# Mutating an antibody against a CCA-adding enzyme domain

The surface covered by this antibody Fv is mostly helical, with a loop and the chain's tail at its edges. It belongs to a CCA-adding enzyme C-terminal domain-containing protein from Geomicrobium sp. JCM 19038. All structures and effects on binding described here came from modeling and have not been tested experimentally.

Target: MPTDVELFYEGLVNHLTAENVHRAMTAQGRSRHKELVKRFNQLPIQSLRDLAITPTQMIKELHVKPGPWIQRLLHTLAVFVINKEIVNDKKLLLHKARELYDETSIT

Starting antibody: VH: EVQLVESGGGLVQPDGSLRLSCAVSGYSSVSDIYLNWIRQTPGKGLEWVASVNPQGETYYNPSVKGRITISRDGSKNTFYLQMNSLRAEDTAVYYCAKSLLYWGDLAFDVWGQGTLVTVSS VL: DIQLTQSPSSLSASVGDRVTITCRASKSLSLFGRNLLNWYQQKPGRAPKLLIYAASRLQSGVPSRFSGSGSGTHFTLTISSLQPEDFATYYCQQDFDTPLTFGQGTKVEIK

The two are predicted to dock like this:
């Protein structure tokens, strides 16, 4: 049984939608697929676009140059939201982003 | 499952231009993919060239910045690498590859077969 | 730019041997609790194939005889029992910062 994070990434990659029901060839497969789609739709977010913060806002607020690290930070915040450790709120996410960024700049 | 196929390689004269394509299939759209171009030569090995993330932001190796542009077209489910002012050192096999994106990891988990670009001396 | 140096550059080994390849980074690759080093296998005329990501995580479909370890600046790829299909060139690659960079490669040959 996948974790909520695993389900989020499977849904993002595998398009857990009604049109994918036809791939479930058996009654058991169709039932499992419907259950996973239901759980996916109950996650706090279903895509990175659902986050209350954007890459542009993070670059602006952190006063840093764009780079691949911004994508990693975005995904890290998404995991905190999916695991319900942080509410999907711009102020809370910005605060967490600054904490995480500052921890990596100690060298 | 995602599949990537490059096309558009060939022979080109110095200072010429060439556009490479990377076609995406397997129920993925370009807006869901972190796409990378990597090139390979016997002398320089594997070299990352450019990336475009799902949000459309682009990143370039300084060695090619200003001469190379990565782009995407959602209506054709295809990524492009526009190469201008080509030099002999741009001769390489060019691969497109997608990043895994599990936890934001950028490891290249799916690769195309590669397309050869030869810049005549 | 982050330089990656692999050791050895080449090696000869027999089927069944344990093989260890190292990759040394010019700066720490630790970010948000993950070590951002990946390992690829490449056979002649083929695209590279991802084996290991985040230093130690095995990619789906990769045999369990492949393993990765290490942190910070020192990383290893281990093949616990070399098989005939494992004769290839192996590359480490960092995804910590741009430009993304690769090691120079390690060629594993049959002896």
């Amino acid at each position: 049984m996948p974790t909520d994070v695993e389900l989020f990434y499977e849904g993002l990659v595998n398009h857990l939608t009604a049109e994918n029901v036809h791939r479930a060839m058996t009654a058991q497969g169709r039932s499992r697929h419907k259950e996973l789609v239901k759980r996916f739709n109950q996650l706090p977010i279903q895509s990175l676009r659902d986050l209350a913060i954007t890459p542009t806002q993070m670059i602006k607020e952190l006063h840093v140059k764009p780079g691949p690290w911004i994508q990693r930070l975005l995904h890290t915040l998404a995991v905190f939201v999916i695991n319900k450790e942080i509410v999907n709120d711009k102020k809370l996410l910005l605060h967490k982003a600054r904490e995480l960024y500052d921890e990596t700049s100690i060298t | 499952e995602v599949q990537l196929v490059e096309s558009g390689g060939g022979l080109v004269q110095p200072d010429g231009s060439l556009r490479l394509s990377c076609a995406v299939s397997g129920y993925s759209s370009v807006s869901d993919i972190y796409l990378n171009w990597i090139r390979q030569t016997p002398g320089k090995g594997l070299e990352w060239v450019a990336s475009v993330n799902p949000q459309g932001e682009t990143y370039y190796n300084p060695s090619v910045k200003g001469r190379i542009t990565i782009s995407r077209d959602g209506s054709k489910n295809t990524f492009y690498l526009q190469m201008n002012s080509l030099r002999a050192e741009d001769t390489a096999v060019y691969y497109c590859a997608k990043s895994l994106l599990y936890w934001g990891d950028l490891a290249f988990d799916v690769w195309g077969q590669g397309t050869l670009v030869t810049v005549s001396s | 730019d982050i330089q990656l140096t692999q050791s050895p550059s080449s090696l000869s080994a027999s089927v069944g041997d344990r093989v260890t390849i190292t990759c040394r980074a010019s700066k720490s690759l630790s970010l948000f609790g993950r070590n951002l080093l990946n390992w690829y296998q490449q056979k002649p005329g083929r695209a590279p194939k991802l084996l290991i990501y985040a230093a130690s995580r095995l990619q789906s479909g990769v045999p369990s005889r492949f393993s990765g370890s290490g942190s910070g600046t020192h990383f290893t790829l281990t093949i616990s029992s070399l098989q005939p299909e494992d004769f290839a060139t192996y590359y480490c690659q960092q995804d910590f910062d741009t430009p993304l960079t690769f090691g120079q490669g390690t060629k594993v040959e049959i002896k």

Residues are numbered sequentially along each chain. Antibody residues are marked VH or VL, and unmarked ones belong to the target. At the start, VH lay against Val5, Tyr9, Gln71 and Val79, VL covered Pro68, Leu73, Leu100 and Thr104, and both chains reached Arg72. Each candidate was compared with its parent, the best design up to that point.

1. VL Leu31, which packed against Thr104 from CDR-L1, was changed to Glu. The mutation was predicted to be tolerated, and the parent stayed. The glutamate formed a salt bridge with Arg72, but those from VH Asp105 and VL Asp95 disappeared, suggesting that it merely displaced the arginine's existing partners.

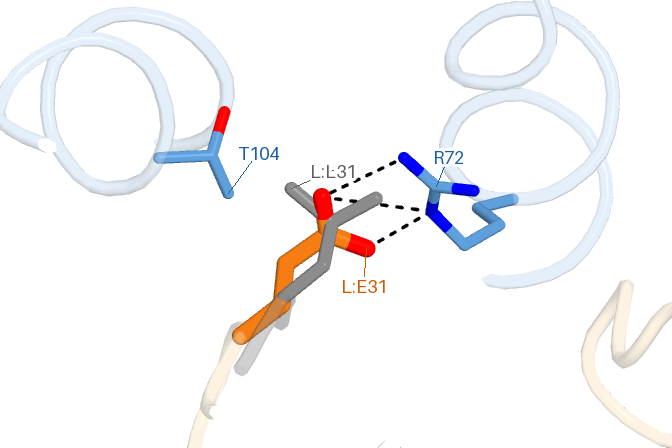
VL Leu31 to Glu beside target Arg72 and Thr104, with the old side chain gray, the new one orange and target residues blue. Here and below, any dashes link polar atoms that lie close in one sampled model; some don't hold up in repeat predictions, and the text doesn't count them.

2. VH Tyr102 to Phe removed the hydroxyl from a CDR-H3 ring that rested on Tyr9. Predicted binding was about the same, and the mutation was not kept. Phenylalanine preserved the packing, so the hydroxyl seemed dispensable.

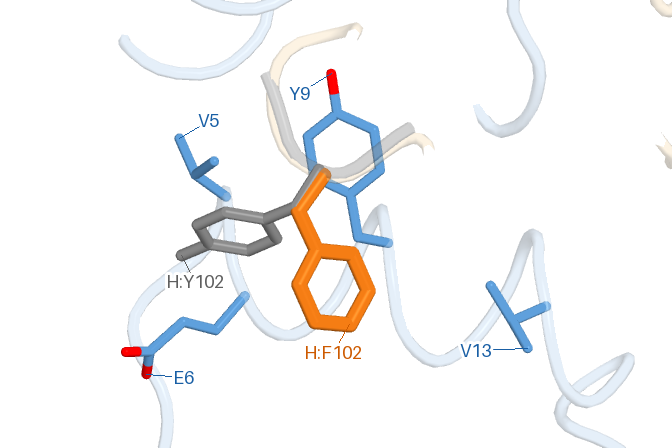
VH Tyr102 to Phe, with target Val5, Glu6, Tyr9 and Val13.

3. VH Leu106, in light contact with Pro68 and Arg72, became Gly. The result was a large predicted loss, with no reliable model of the complex. Such faint contacts hardly explain this. The leucine may have supported CDR-H3, which glycine would leave more flexible.

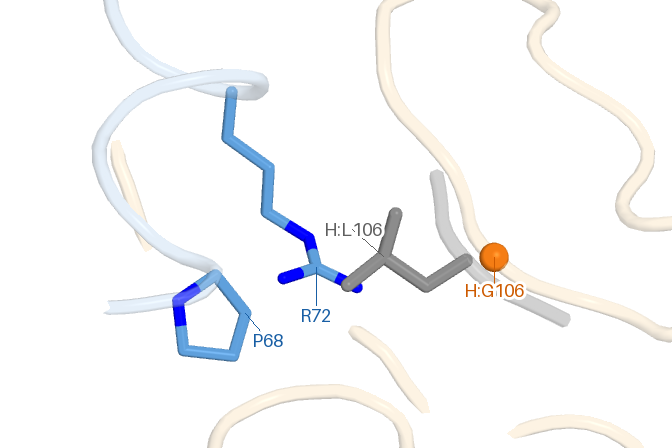
VH Leu106 to Gly near target Pro68 and Arg72.

4. VL Phe32 to Ile replaced a ring that lay against Arg72, Leu73, Leu100 and Thr104. This candidate was predicted to bind worse. Of those partners only Thr104 remained, probably because the shorter, branched side chain could not span the patch.

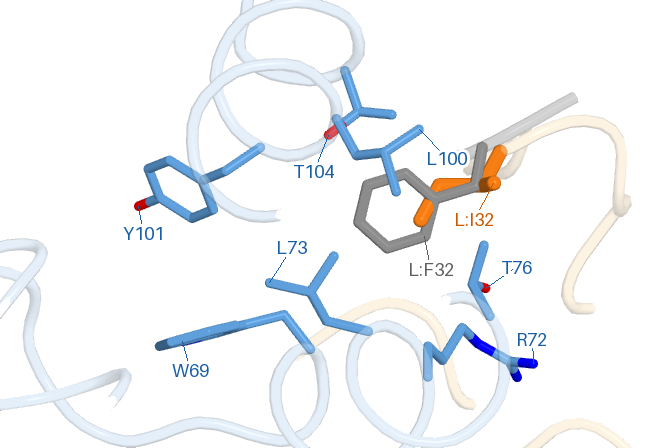
VL Phe32 to Ile among target residues including Arg72, Leu73, Leu100 and Thr104.

5. VH Leu101 to Lys was combined with VL Leu36 to Gly. The first leucine had grazed Tyr9, Gln71 and His75, and the second had packed against Arg72. The pair was predicted to be severely damaging, and no convincing binding arrangement emerged. A partly buried charge or a loosened CDR-L1 could have been responsible, but the effects could not be separated.

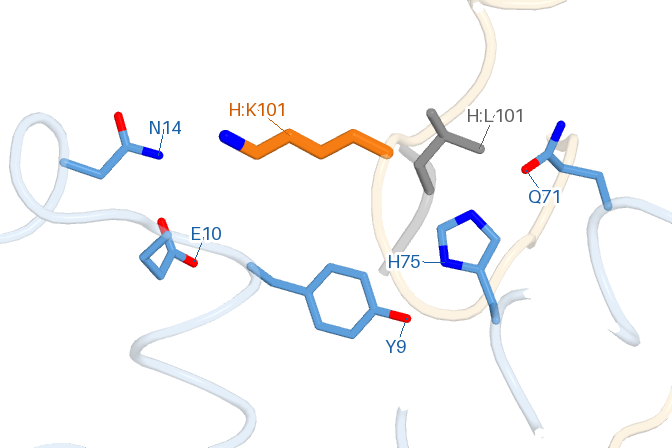
VH Leu101 to Lys, with target Tyr9, Glu10, Asn14, Gln71 and His75.

6. VH Leu101, at the fringe of Tyr9, Gln71 and His75, was next changed to Met alone. This was predicted to be neutral, leaving the parent in place. The new residue hydrogen-bonded to His75 through its backbone, and its similarly sized hydrophobic side chain apparently stood in well for leucine.

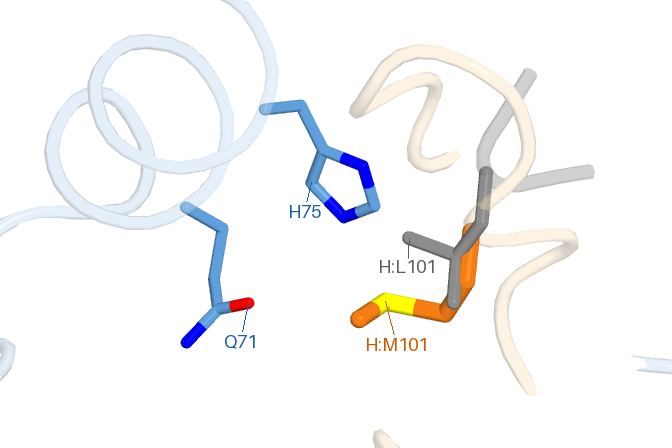
VH Leu101 to Met beside target Gln71 and His75.

7. VH Asn53 to Asp, at a position that brushed Gln71, came with VL Leu36 to Ala, which trimmed a side chain lying against Arg72. Together they gave a predicted gain and formed the new parent. Both new residues touched the target only lightly, but VH Glu57 now packed against Pro66, and VH Leu101 and VH Leu106 against Gln71. The loops may have settled closer, though neither mutation could be credited individually.

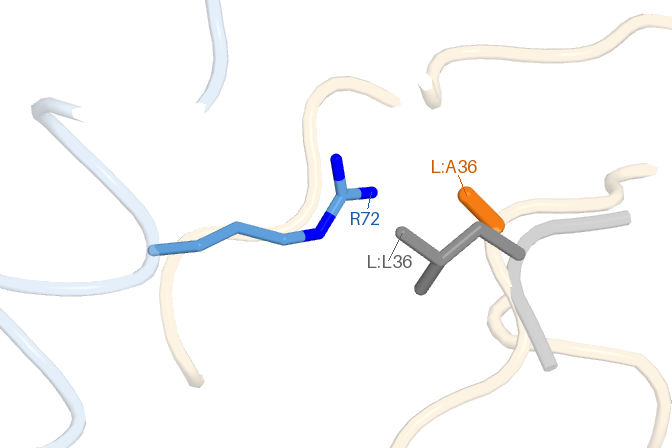
VL Leu36 to Ala next to target Arg72.

8. VH Tyr34 to Leu exchanged a CDR-H1 ring that packed against Gln71 for an aliphatic side chain. It was predicted to destabilize the complex greatly, and the model found no dependable placement for the antibody. The flat ring may have served both as a platform for the glutamine and as support for neighboring loops.

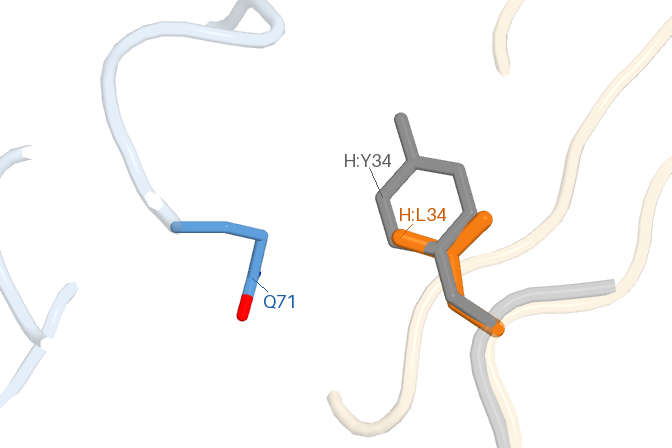
VH Tyr34 to Leu, overlaid on the parent's pose, with target Gln71.

9. VL Leu100 in CDR-L3 had no consistent target contact and was mutated to Ile. Predicted binding changed little, and the parent was retained. Isoleucine just reached Pro68, evidently too slight a contact to matter.

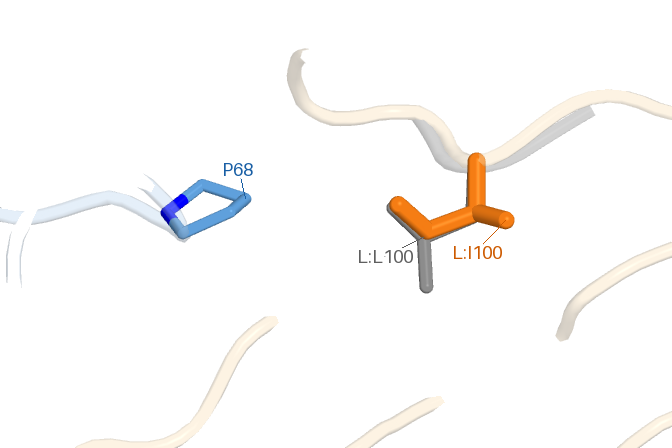
VL Leu100 to Ile near target Pro68.

10. VH Pro54 to Asn altered a CDR-H2 residue that skimmed Gln71. The mutation was predicted to be damaging. Asparagine made a similarly faint contact, but neighboring VH Gln55 lost its hydrogen bond to Gln71. Proline's rigid backbone had probably helped position that neighbor.

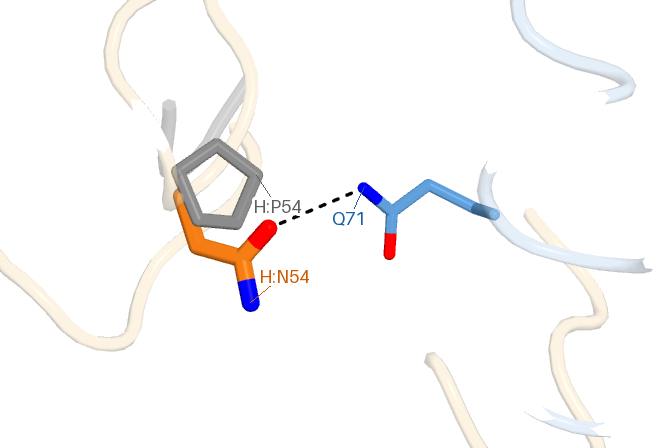
VH Pro54 to Asn beside target Gln71.

11. VL Ala36, which only grazed Arg72, was enlarged to Trp. Binding was predicted to be worse. The indole packed against the arginine, but Arg72 lost its salt bridge with VH Asp105 and its contact with VL Leu31, while VH Leu106 stopped packing on Gln71. The bulky ring likely crowded an already occupied site.

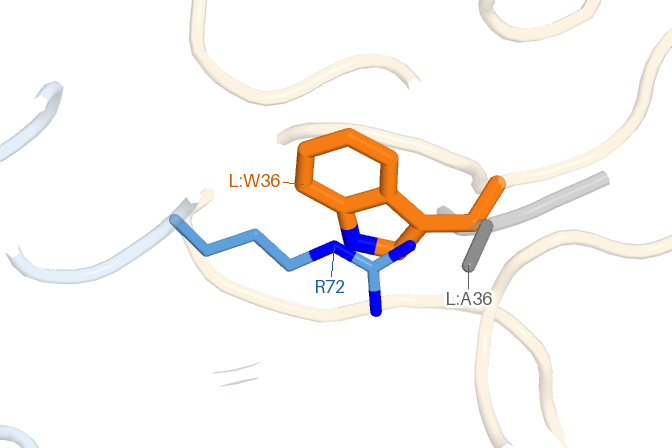
VL Ala36 to Trp next to target Arg72.

12. VH Glu57, lying against Pro66 from CDR-H2, was replaced with Tyr. This was predicted to be advantageous, and the candidate became the parent. Tyrosine kept the Pro66 contact and added Ile59 and Ile70. An aromatic ring plausibly suited this hydrophobic patch better than a carboxylate, which prefers water.

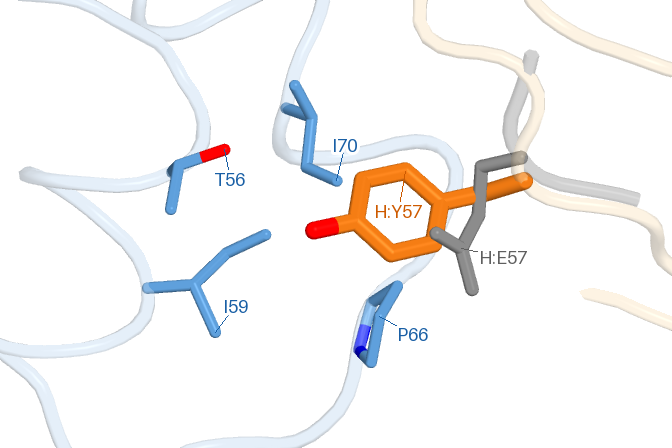
VH Glu57 to Tyr, with target Thr56, Ile59, Pro66 and Ile70.

13. VH Leu101 to Thr was paired with VH Tyr102 to Phe. In this parent the leucine packed against Gln71 and made a backbone hydrogen bond to His75, while the tyrosine rested on Tyr9. The outcome was a predicted loss. Phenylalanine still met Tyr9, but threonine only brushed Tyr9 and His75. Because the Phe mutation had been tolerated alone in an earlier parent, the shorter, more polar threonine was the likelier cause.

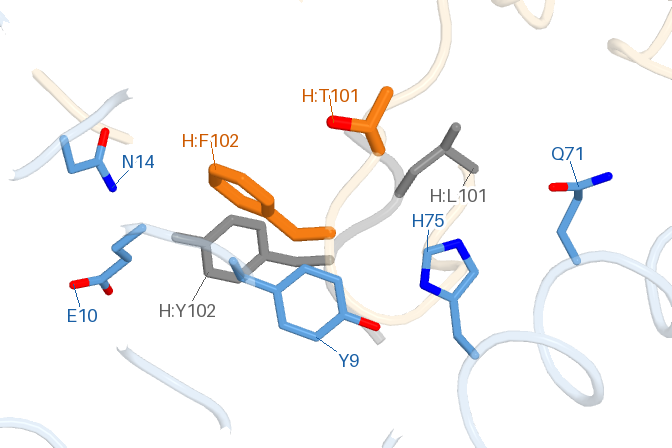
VH Leu101 to Thr and VH Tyr102 to Phe, with target Tyr9, Glu10, Asn14, Gln71 and His75.

14. VH Tyr34, still packed against Gln71, was changed to Met. The candidate was predicted to bind worse. Methionine made only glancing contact with Pro68 and Gln71, and although VH Asp53 gained a hydrogen bond to Gln71, VH Asp32 lost a salt bridge with Arg49. As with leucine, hydrophobicity alone seemed unable to replace the tyrosine.

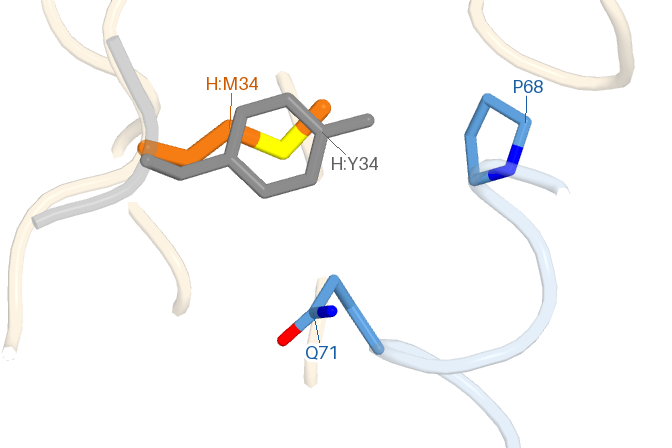
VH Tyr34 to Met near target Pro68 and Gln71.

15. VH Trp103 to Glu changed a CDR-H3 residue that packed against Val5 and Val79 and hydrogen-bonded to Tyr9 through its backbone. This was predicted to stabilize the complex and was carried forward. Glutamate kept those interactions and also packed against Tyr9. A slimmer side chain may have fitted more easily, but the contacts did not explain why a charge suited these largely nonpolar neighbors.

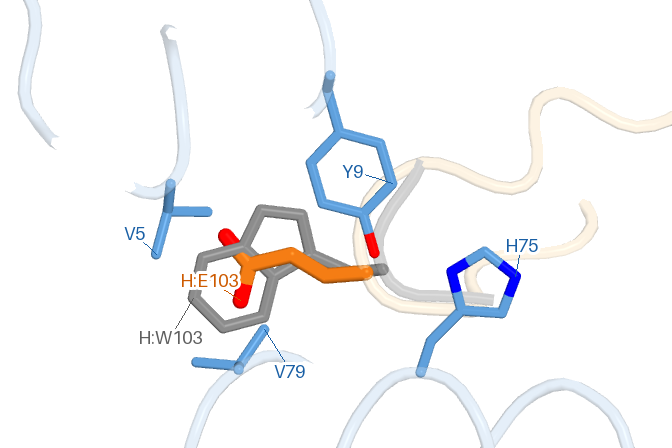
VH Trp103 to Glu, with target Val5, Tyr9, His75 and Val79.

16. VL Phe96 to Tyr added a hydroxyl to a CDR-L3 ring that leaned on Ile106. It was predicted to be tolerated without benefit and was not adopted. Tyrosine kept the packing and hydrogen-bonded to Ser105, including its backbone. Near the end of the target chain, these bonds may simply have replaced bonds to water.

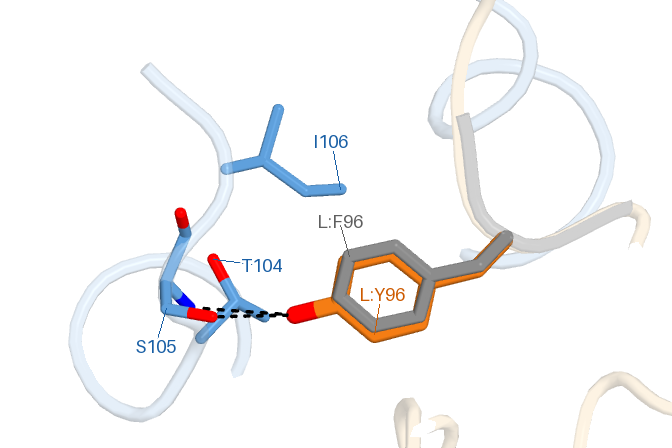
VL Phe96 to Tyr beside target Thr104, Ser105 and Ile106.

The best design overall was candidate 15, carrying VH Asn53 to Asp, VH Glu57 to Tyr, VH Trp103 to Glu and VL Leu36 to Ala. It was predicted to bind far better than the starting antibody, with a confidently modeled interface.

Final antibody: VH: EVQLVESGGGLVQPDGSLRLSCAVSGYSSVSDIYLNWIRQTPGKGLEWVASVDPQGYTYYNPSVKGRITISRDGSKNTFYLQMNSLRAEDTAVYYCAKSLLYEGDLAFDVWGQGTLVTVSS VL: DIQLTQSPSSLSASVGDRVTITCRASKSLSLFGRNALNWYQQKPGRAPKLLIYAASRLQSGVPSRFSGSGSGTHFTLTISSLQPEDFATYYCQQDFDTPLTFGQGTKVEIK

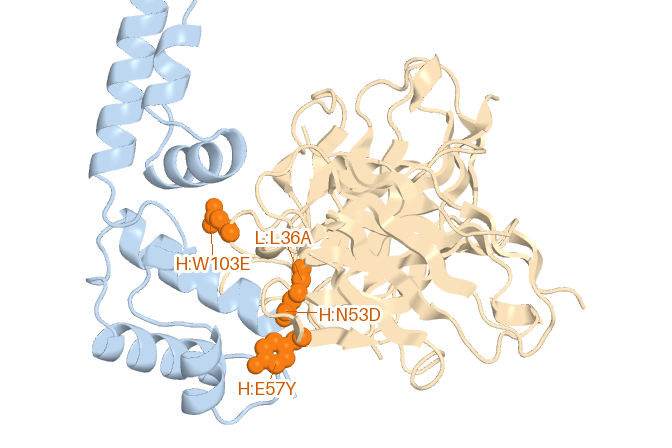
The final complex, with the target pale blue, the antibody pale orange and the mutated side chains as orange spheres.

Against this target, the predictions favor aromatic rings at VH Tyr34 against Gln71, at VL Phe32 over Arg72, Leu73, Leu100 and Thr104, and at VH Tyr57 on Ile59, Pro66 and Ile70. Either Tyr or Phe serves at VH position 102 against Tyr9, while Glu is preferred to Trp at VH position 103. Around Gln71, the models favor rigid VH Pro54 beside hydrogen-bonding VH Gln55, and Leu or Met at VH position 101. Arg72 pairs with VH Asp105 and VL Asp95, with small VL Ala36 nearby, although that alanine's predicted benefit was seen only together with VH Asp53.

The changes to avoid, by these predictions, are aliphatic replacements for VH Tyr34 or VL Phe32, glycine at VH position 106, tryptophan at VL position 36 and probably short or charged residues at VH position 101. Another acid near Arg72 or extra hydrogen bonds to the target's tail offer no predicted advantage.